Mutating a nanobody against a VOC domain protein

The starting design was a 115-residue nanobody with no well-defined way of sitting on its target, a VOC domain-containing protein from Actinomycetota. Nothing was measured at the bench: every structure and every effect on binding was predicted by a model.

Target sequence: MGNPIVHFELMVTDPAKAKGFYTKVFDWTIEESSMPGYSMITTGTPPAGGMMAKPEMAPMSALNTYFGVDDVDATLAKAVAAGATTIAPKMEIPGMGYWAMFTDPDGIPIGIFQGQ

Starting nanobody: QVQLQESGGGLVQAGGSLRLSCAVSGIRFSLSEFYWYRQAPGKQRELVAIIYLLGISSYADSAKGRFTISRDNTKNTVYLQMDNLKPEDTAVYYCNAFYEAGEYWGQGTQVTVSS

Modelled complex:
């Protein structure tokens, strides 16, 4: 049983410009979703991704990834015991599941997602 | 073994509604995204709607405002509610998913919309 990447997020300064760039470079579809301000990226096969404007307080644009796990709390505890730092604790997405985020020992942000 | 089983198709008058279901087994349903495609006679298969693991959905232009994709993680089932149906919606509708580098399709369910 593995922990695959199940979602990625592009956090960009200008979503319209980023959409223009990525659809020229890759055979991607980038469309506004049912959630305002959040576009979905389809690449041909999963994982799909999202695109949104980066928060103003964020120092730079990012590509974040989310790994599927069975238990966000247990995985987060294992990560911390192994040297990670928690960025976001277990957060609920009502009706869908839970997510959390930590930085690995090299400072790389890693997302995890537990389906409900 | 991964299985996708569509149901709910049939014959309906223009302006009517149908709800398609896709029962899924053999995959980690709540960690997966699901797709509805359709194929009309003599045409290429086309994407209709996507439901992502976060509950976000996307639609082809032809489906926007009329079709709603949803999922029930407790029943391992994906739905496509189709309202205000038109004759051009006539097609075989397929449920699709990916799991562990494999791509899986259901057998399809026929939707026929009469004028």

Residues were numbered sequentially along each chain, not by an antibody scheme. Each variant was built on and compared with the best design so far, which I call the reference.

Variant 1. We began with p.Phe98Trp, which enlarged an aromatic side chain in the nanobody's CDR3. With no settled pose, Phe98 had no partners I could name. Honestly, the mutant looked like a wash in the predictions. Its placement was just as uncertain, and the starting design remained the reference.

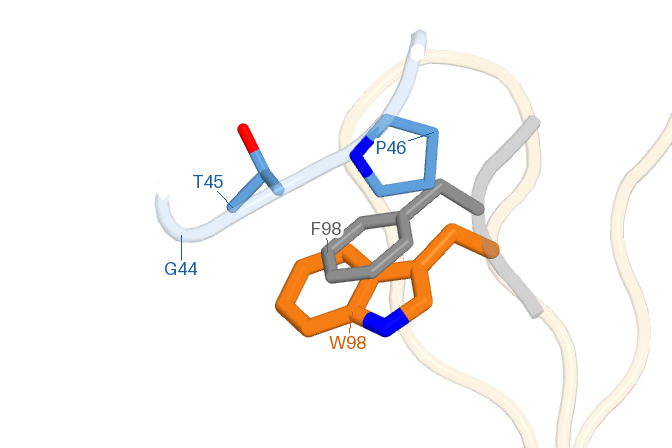
The p.Phe98Trp site near target Gly44, Thr45 and Pro46, with the old side chain gray, the new one orange and target residues blue. Throughout, dashed lines are the polar contacts of just the one model drawn; some don't hold up in repeat predictions, and the text doesn't count them.

Variant 2. In CDR1, p.Glu33Tyr exchanged an acid, whose contacts were also undefined, for a large aromatic ring. Predicted target engagement was reduced relative to the reference. The pose stayed unresolved, so no contact could explain the drop, and Glu33 stayed.

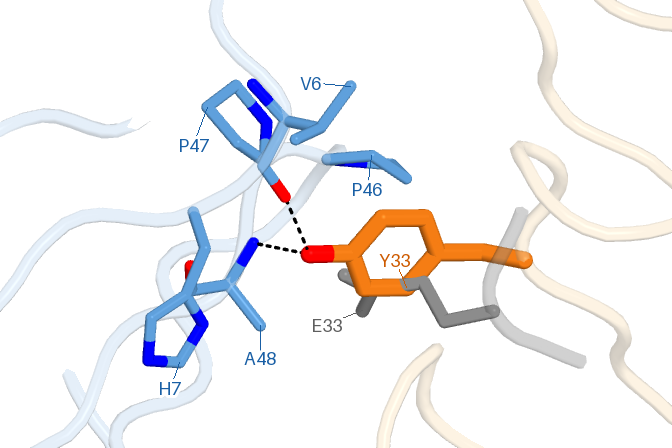
The p.Glu33Tyr site with target Val6, His7, Pro46, Pro47 and Ala48.

Variant 3. Moving to CDR2, p.Leu54Val shortened a hydrophobic side chain that had no assignable partners. The variant's predicted affinity decreased. A shorter reach may have mattered, but without a reliable pose that was only a guess. Leucine was retained.

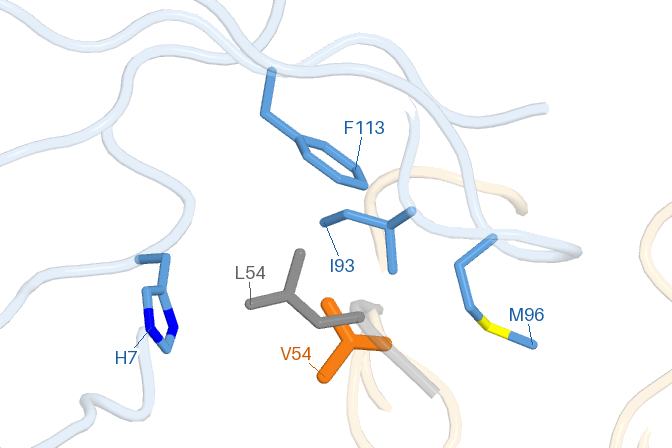
The p.Leu54Val site with target His7, Ile93, Met96 and Phe113.

Variant 4. Also in CDR2, p.Ser58Thr added a methyl group to a serine whose contacts were unknown. Once it was made, the predicted interaction was strengthened, and the nanobody took up a defined pose. Thr58 hydrogen-bonded to target Glu31 and packed against Glu31, Ser33 and Met40. Threonine probably suited this partly polar patch by keeping a hydroxyl for the acid while offering more carbon to the methionine. This became the reference.

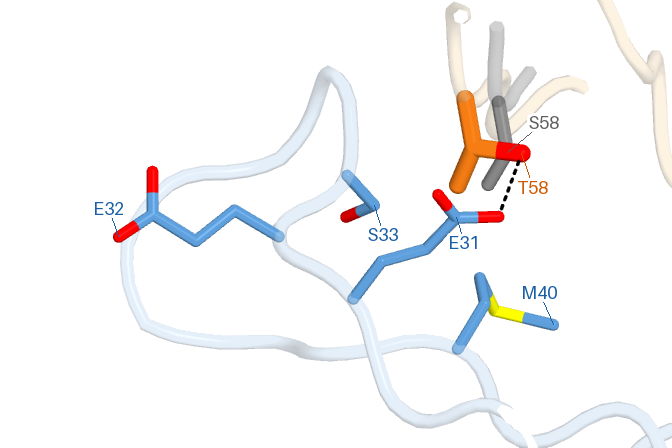
The p.Ser58Thr site with target Glu31, Glu32, Ser33 and Met40.

Variant 5. The mutation p.Tyr35Phe removed the hydroxyl from a CDR1 tyrosine that only grazed target Pro46. The computed ranking placed it below the reference. The pose became uncertain again, which so light a contact did not explain. Perhaps the hydroxyl supported the nanobody's own structure. Tyr35 stayed.

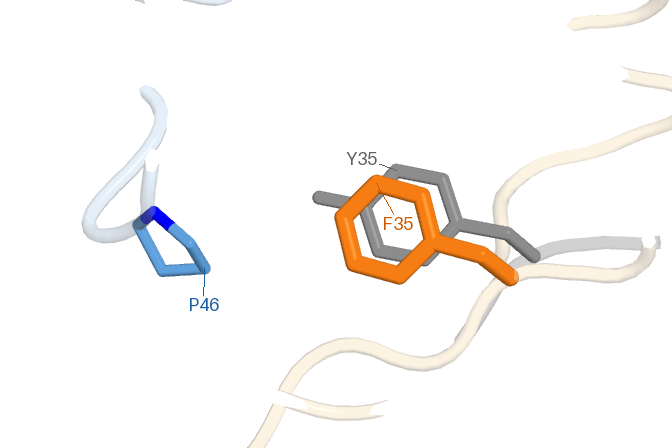
The p.Tyr35Phe site beside target Pro46.

Variant 6. Next, p.Glu33Asp shortened the CDR1 acid by one carbon. Glu33 had packed on target Pro46 and hydrogen-bonded to the backbone of Ala48. Predicted binding improved greatly. Yet Asp33 only brushed Ala48, so direct contacts did not account for the gain. A compact side chain may have let the surrounding surfaces seat better, which would also fit the earlier result with tyrosine. The new reference carried Asp33 and Thr58.

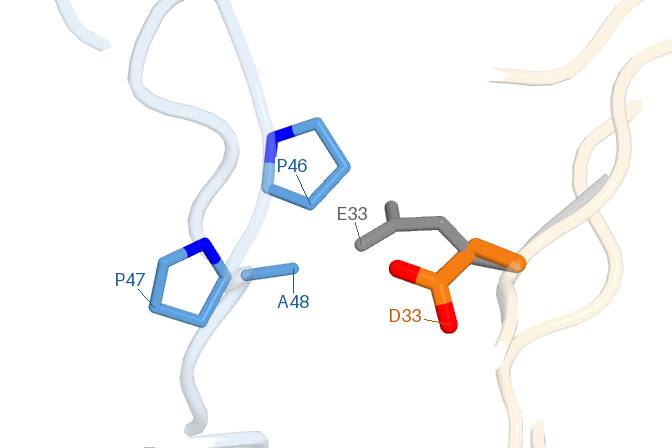
The p.Glu33Asp site with target Pro46, Pro47 and Ala48.

Variant 7. In CDR2, p.Ser57Asp put a charge in place of a serine that hydrogen-bonded to target Ser34 through both backbone and side chain. This mutant looked like a step backward for predicted binding. Asp57 kept only a faint contact with Ser34. Nearby, the nanobody's Ile56 traded target Met35 for Ser33, and its Thr58 lost Ser33, although its Leu31 reached target Gly68. Aspartate cannot donate a hydrogen bond as a hydroxyl does, and it probably disturbed the close pairing of the loops. Ser57 was kept.

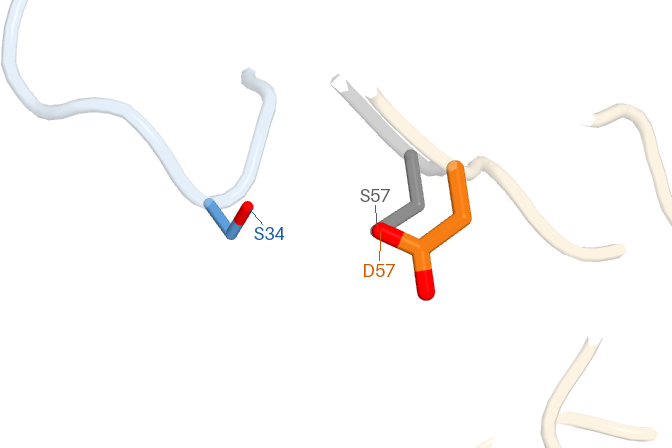
The p.Ser57Asp site beside target Ser34.

Variant 8. The pair p.Gly55His/p.Thr58Ile changed two CDR2 positions. Gly55 had lightly touched target Ser34 and Met96, while Thr58 bonded to Glu31 and packed there and on Ser33 and Met40. Modelled engagement fell relative to the reference. His55 bonded to the backbone of target Gly95 and Gln116 and packed on Met96, but Ile58 kept only its packing on Glu31. Despite some new contacts elsewhere, the nanobody's Ser57 lost its backbone bonds to target Ser34. Either the missing hydroxyl or the bulk replacing glycine could have been responsible, and neither mutation was carried forward.

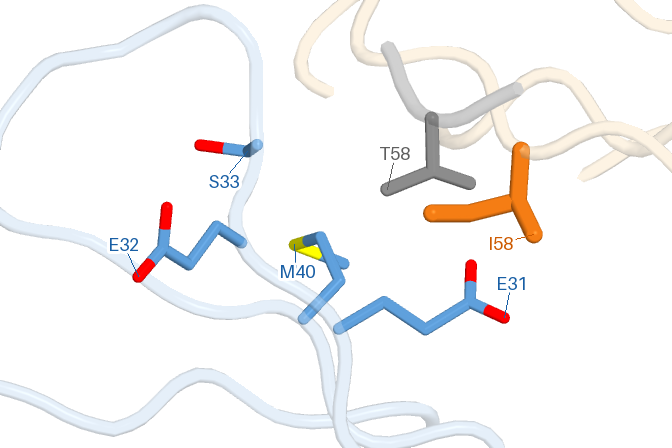
The p.Thr58Ile site with target Glu31, Glu32, Ser33 and Met40.

Variant 9. Another pair, p.Ser30Gly/p.Tyr52Phe, trimmed both CDR1 and CDR2. Ser30 had packed on target Gly115, and Tyr52 on Met40, Thr42 and Ala48. The variant's predicted affinity increased. Phe52 kept the same partners, Gly30 lay lightly against target Phe113, Gly115 and Gln116, and the nanobody's Leu31 gained packing on target Gly68. Glycine may have let CDR1 settle closer, and phenylalanine may have suited a largely nonpolar patch, but I could not divide the credit. Both joined the reference.

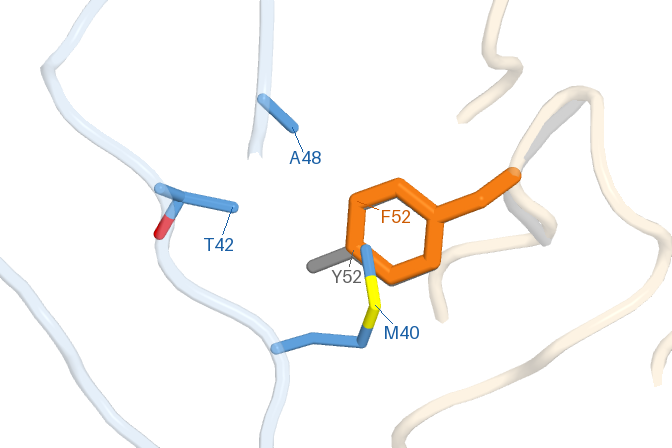
The p.Tyr52Phe site with target Met40, Thr42 and Ala48.

Variant 10. With p.Asp33Gly, CDR1 lost a side chain that had made only slight contact with target Ala48. The predicted interaction was severely undermined. Gly33 had no persistent target contact, but that small change hardly explained so large a loss. Smallness alone was evidently not enough here. Aspartate may have helped hold the binding loops in shape, and it was retained.

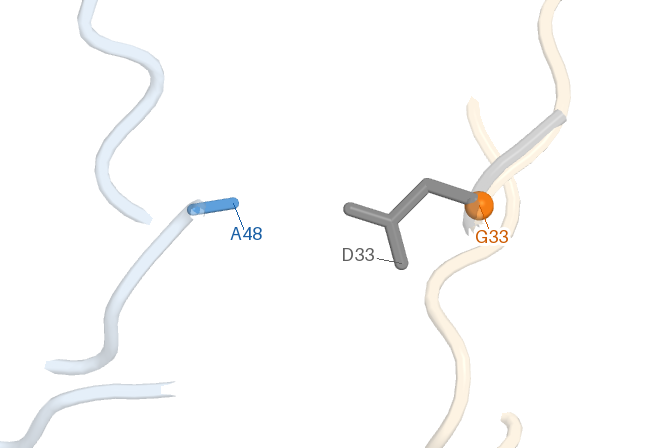
The p.Asp33Gly site beside target Ala48.

Variant 11. The mutation p.Gly30Asn placed an amide in CDR1 where glycine had skimmed target Phe113, Gly115 and Gln116. The prediction put it below the reference. Asn30 bonded to the backbone of Gly115 and packed on Gly115 and Gln116. However, the nanobody's Arg28 and Asn73 lost their bonds to the backbone of target Gly2 and Met96, respectively, and its Leu31 left target Gly68. The added side chain seemed to win local contacts by displacing its neighbors, so Gly30 stayed.

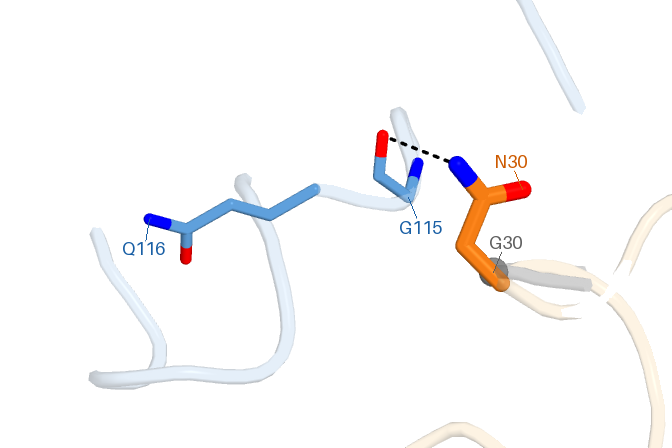
The p.Gly30Asn site with target Gly115 and Gln116.

Variant 12. In CDR2, p.Leu53Lys introduced a positive charge where leucine packed on target Val6 and Phe113. Predicted binding worsened. Lys53 kept both partners and bonded to the Val6 backbone, but the nanobody's Leu31 lost Val6 and its Arg28 lost the bond to target Gly2. That new bond probably could not repay the cost of putting a charge against hydrophobic strand residues. Leu53 was kept.

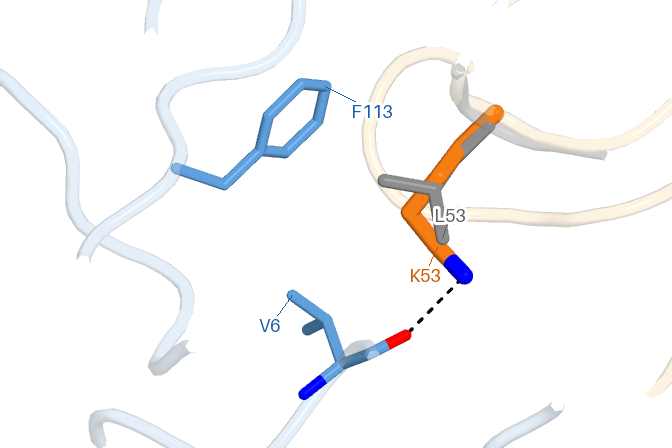
The p.Leu53Lys site with target Val6 and Phe113.

Variant 13. Then p.Ser57Thr added a methyl group to the CDR2 serine that hydrogen-bonded with target Ser34. In the model, this one looked like a draw. Thr57 reproduced the backbone and side-chain bonds, though the nanobody's Asn73 lost its bond to the target's Gln116 backbone. Taken with the aspartate result, this suggested that a small hydroxyl side chain was what mattered. The reference kept serine.

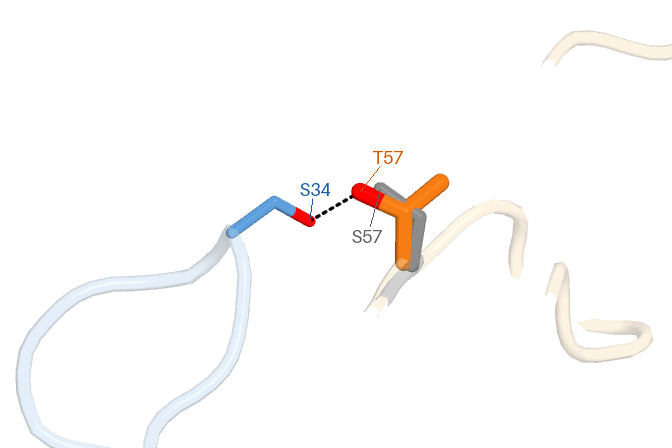
The p.Ser57Thr site beside target Ser34.

Variant 14. The pair p.Leu31Met/p.Leu53Pro replaced leucines in CDR1 and CDR2. Both had packed on target Val6 and Phe113, and Leu31 also on Gly68. Computed engagement was sharply reduced relative to the reference. Met31 kept Val6 and Gly68 but exchanged Phe113 for Val69, while Pro53 held only Phe113. The nanobody's Asn73 lost its bond to target Gln116, and a little new packing appeared elsewhere. Breaking up the shared hydrophobic cluster was a likely cause, and proline may also have strained CDR2, but the effects could not be separated. Both leucines stayed.

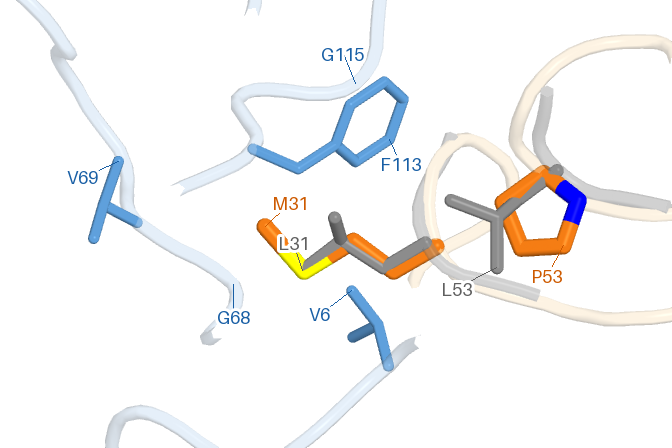
The p.Leu31Met/p.Leu53Pro sites with target Val6, Gly68, Val69, Phe113 and Gly115.

Variant 15. On its own, p.Leu53Trp put a large aromatic group where the CDR2 leucine met target Val6 and Phe113. The variant's predicted affinity decreased steeply. It no longer had a dependable pose. Alongside lysine and proline, this suggested that the site needed leucine's size and shape as well as its hydrophobicity. The mutation was dropped.

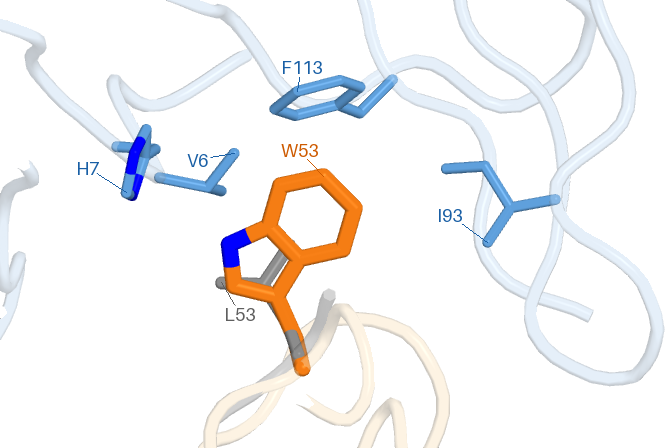
The p.Leu53Trp site with target Val6, His7, Ile93 and Phe113.

Variant 16. Next door, p.Leu54Tyr replaced a leucine that packed on target His7 and Phe113. Once it was made, the modelled interaction was greatly weakened. Tyr54 kept both partners, hydrogen-bonded to His7 and reached target Met40, so the contacts alone did not explain the loss. Since valine had also fared worse, though before there was a settled pose, I inferred a space best filled by a medium-sized side chain. Leu54 remained.

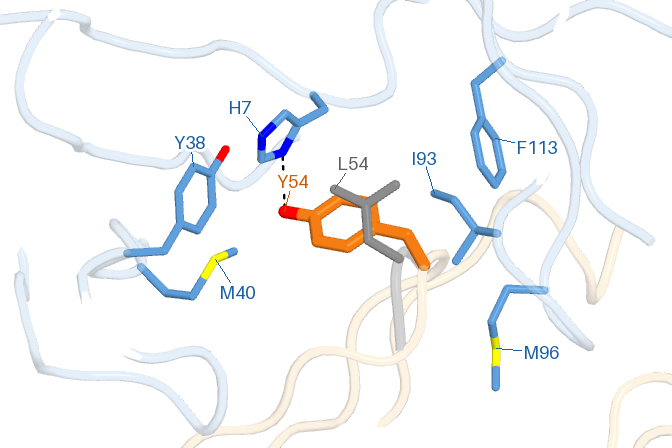
The p.Leu54Tyr site with target His7, Tyr38, Met40, Ile93, Met96 and Phe113.

Variant 17. In CDR3, p.Tyr99Phe took the hydroxyl from a tyrosine that just reached target Met1. The computed ranking placed it about level with the reference. Phe99 made the same glancing contact, suggesting that the hydroxyl contributed little at this edge of the interface. The reference was unchanged.

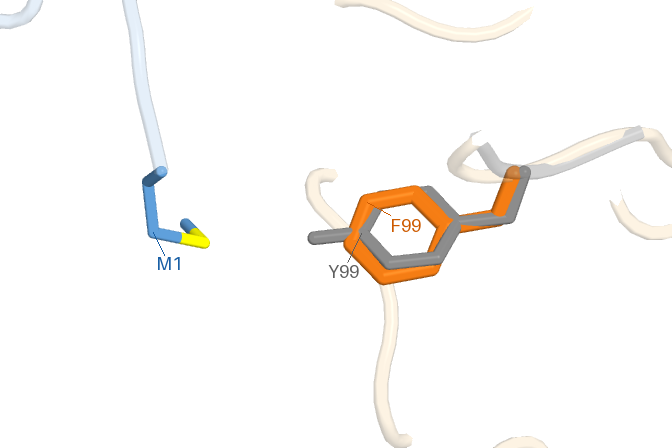
The p.Tyr99Phe site beside target Met1.

The best design overall was therefore variant 9, carrying p.Ser30Gly/p.Glu33Asp/p.Tyr52Phe/p.Ser58Thr. It ranked far above the start in predicted binding and had a confidently modelled interface.

Final nanobody: QVQLQESGGGLVQAGGSLRLSCAVSGIRFGLSDFYWYRQAPGKQRELVAIIFLLGISTYADSAKGRFTISRDNTKNTVYLQMDNLKPEDTAVYYCNAFYEAGEYWGQGTQVTVSS

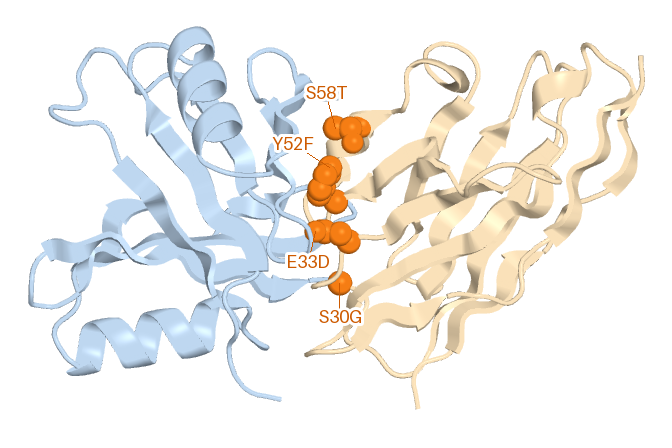
The whole final complex, with the target pale blue, the nanobody pale orange and the side chains that differ from the start as orange spheres.

So what did this target want from a binder? The predictions favored a closely fitted hydrophobic core, with nanobody Leu31, Leu53 and Leu54 gathered around target Phe113 and reaching Val6, His7 and Gly68. Beside them, the nanobody's Phe52 covered target Met40, Thr42 and Ala48, and its Ile56 covered Met35, Tyr38 and Met40. Along the polar edge, the predictions favored small hydroxyl side chains: serine or threonine at nanobody position 57 to pair with target Ser34, and threonine at 58 against target Glu31, Ser33 and Met40.

Around the rim, nanobody Arg28 bonded to the backbone of target Gly2, and Phe98 packed on target Thr45 and Pro46. From the framework, Arg71 packed on target Met96, and Asn73 bonded to the backbone of target Met96 and Gln116. The predictions also favored glycine at nanobody position 30, aspartate at 33 and tyrosine at 35, although these touched the target only lightly.

What they disfavored in the nanobody was lysine or tryptophan at 53, valine or tyrosine at 54, aspartate at 57, asparagine at 30, and tyrosine or glycine at 33. Above all, they argued against trading the fit of CDR1 and CDR2 for one more local hydrogen bond.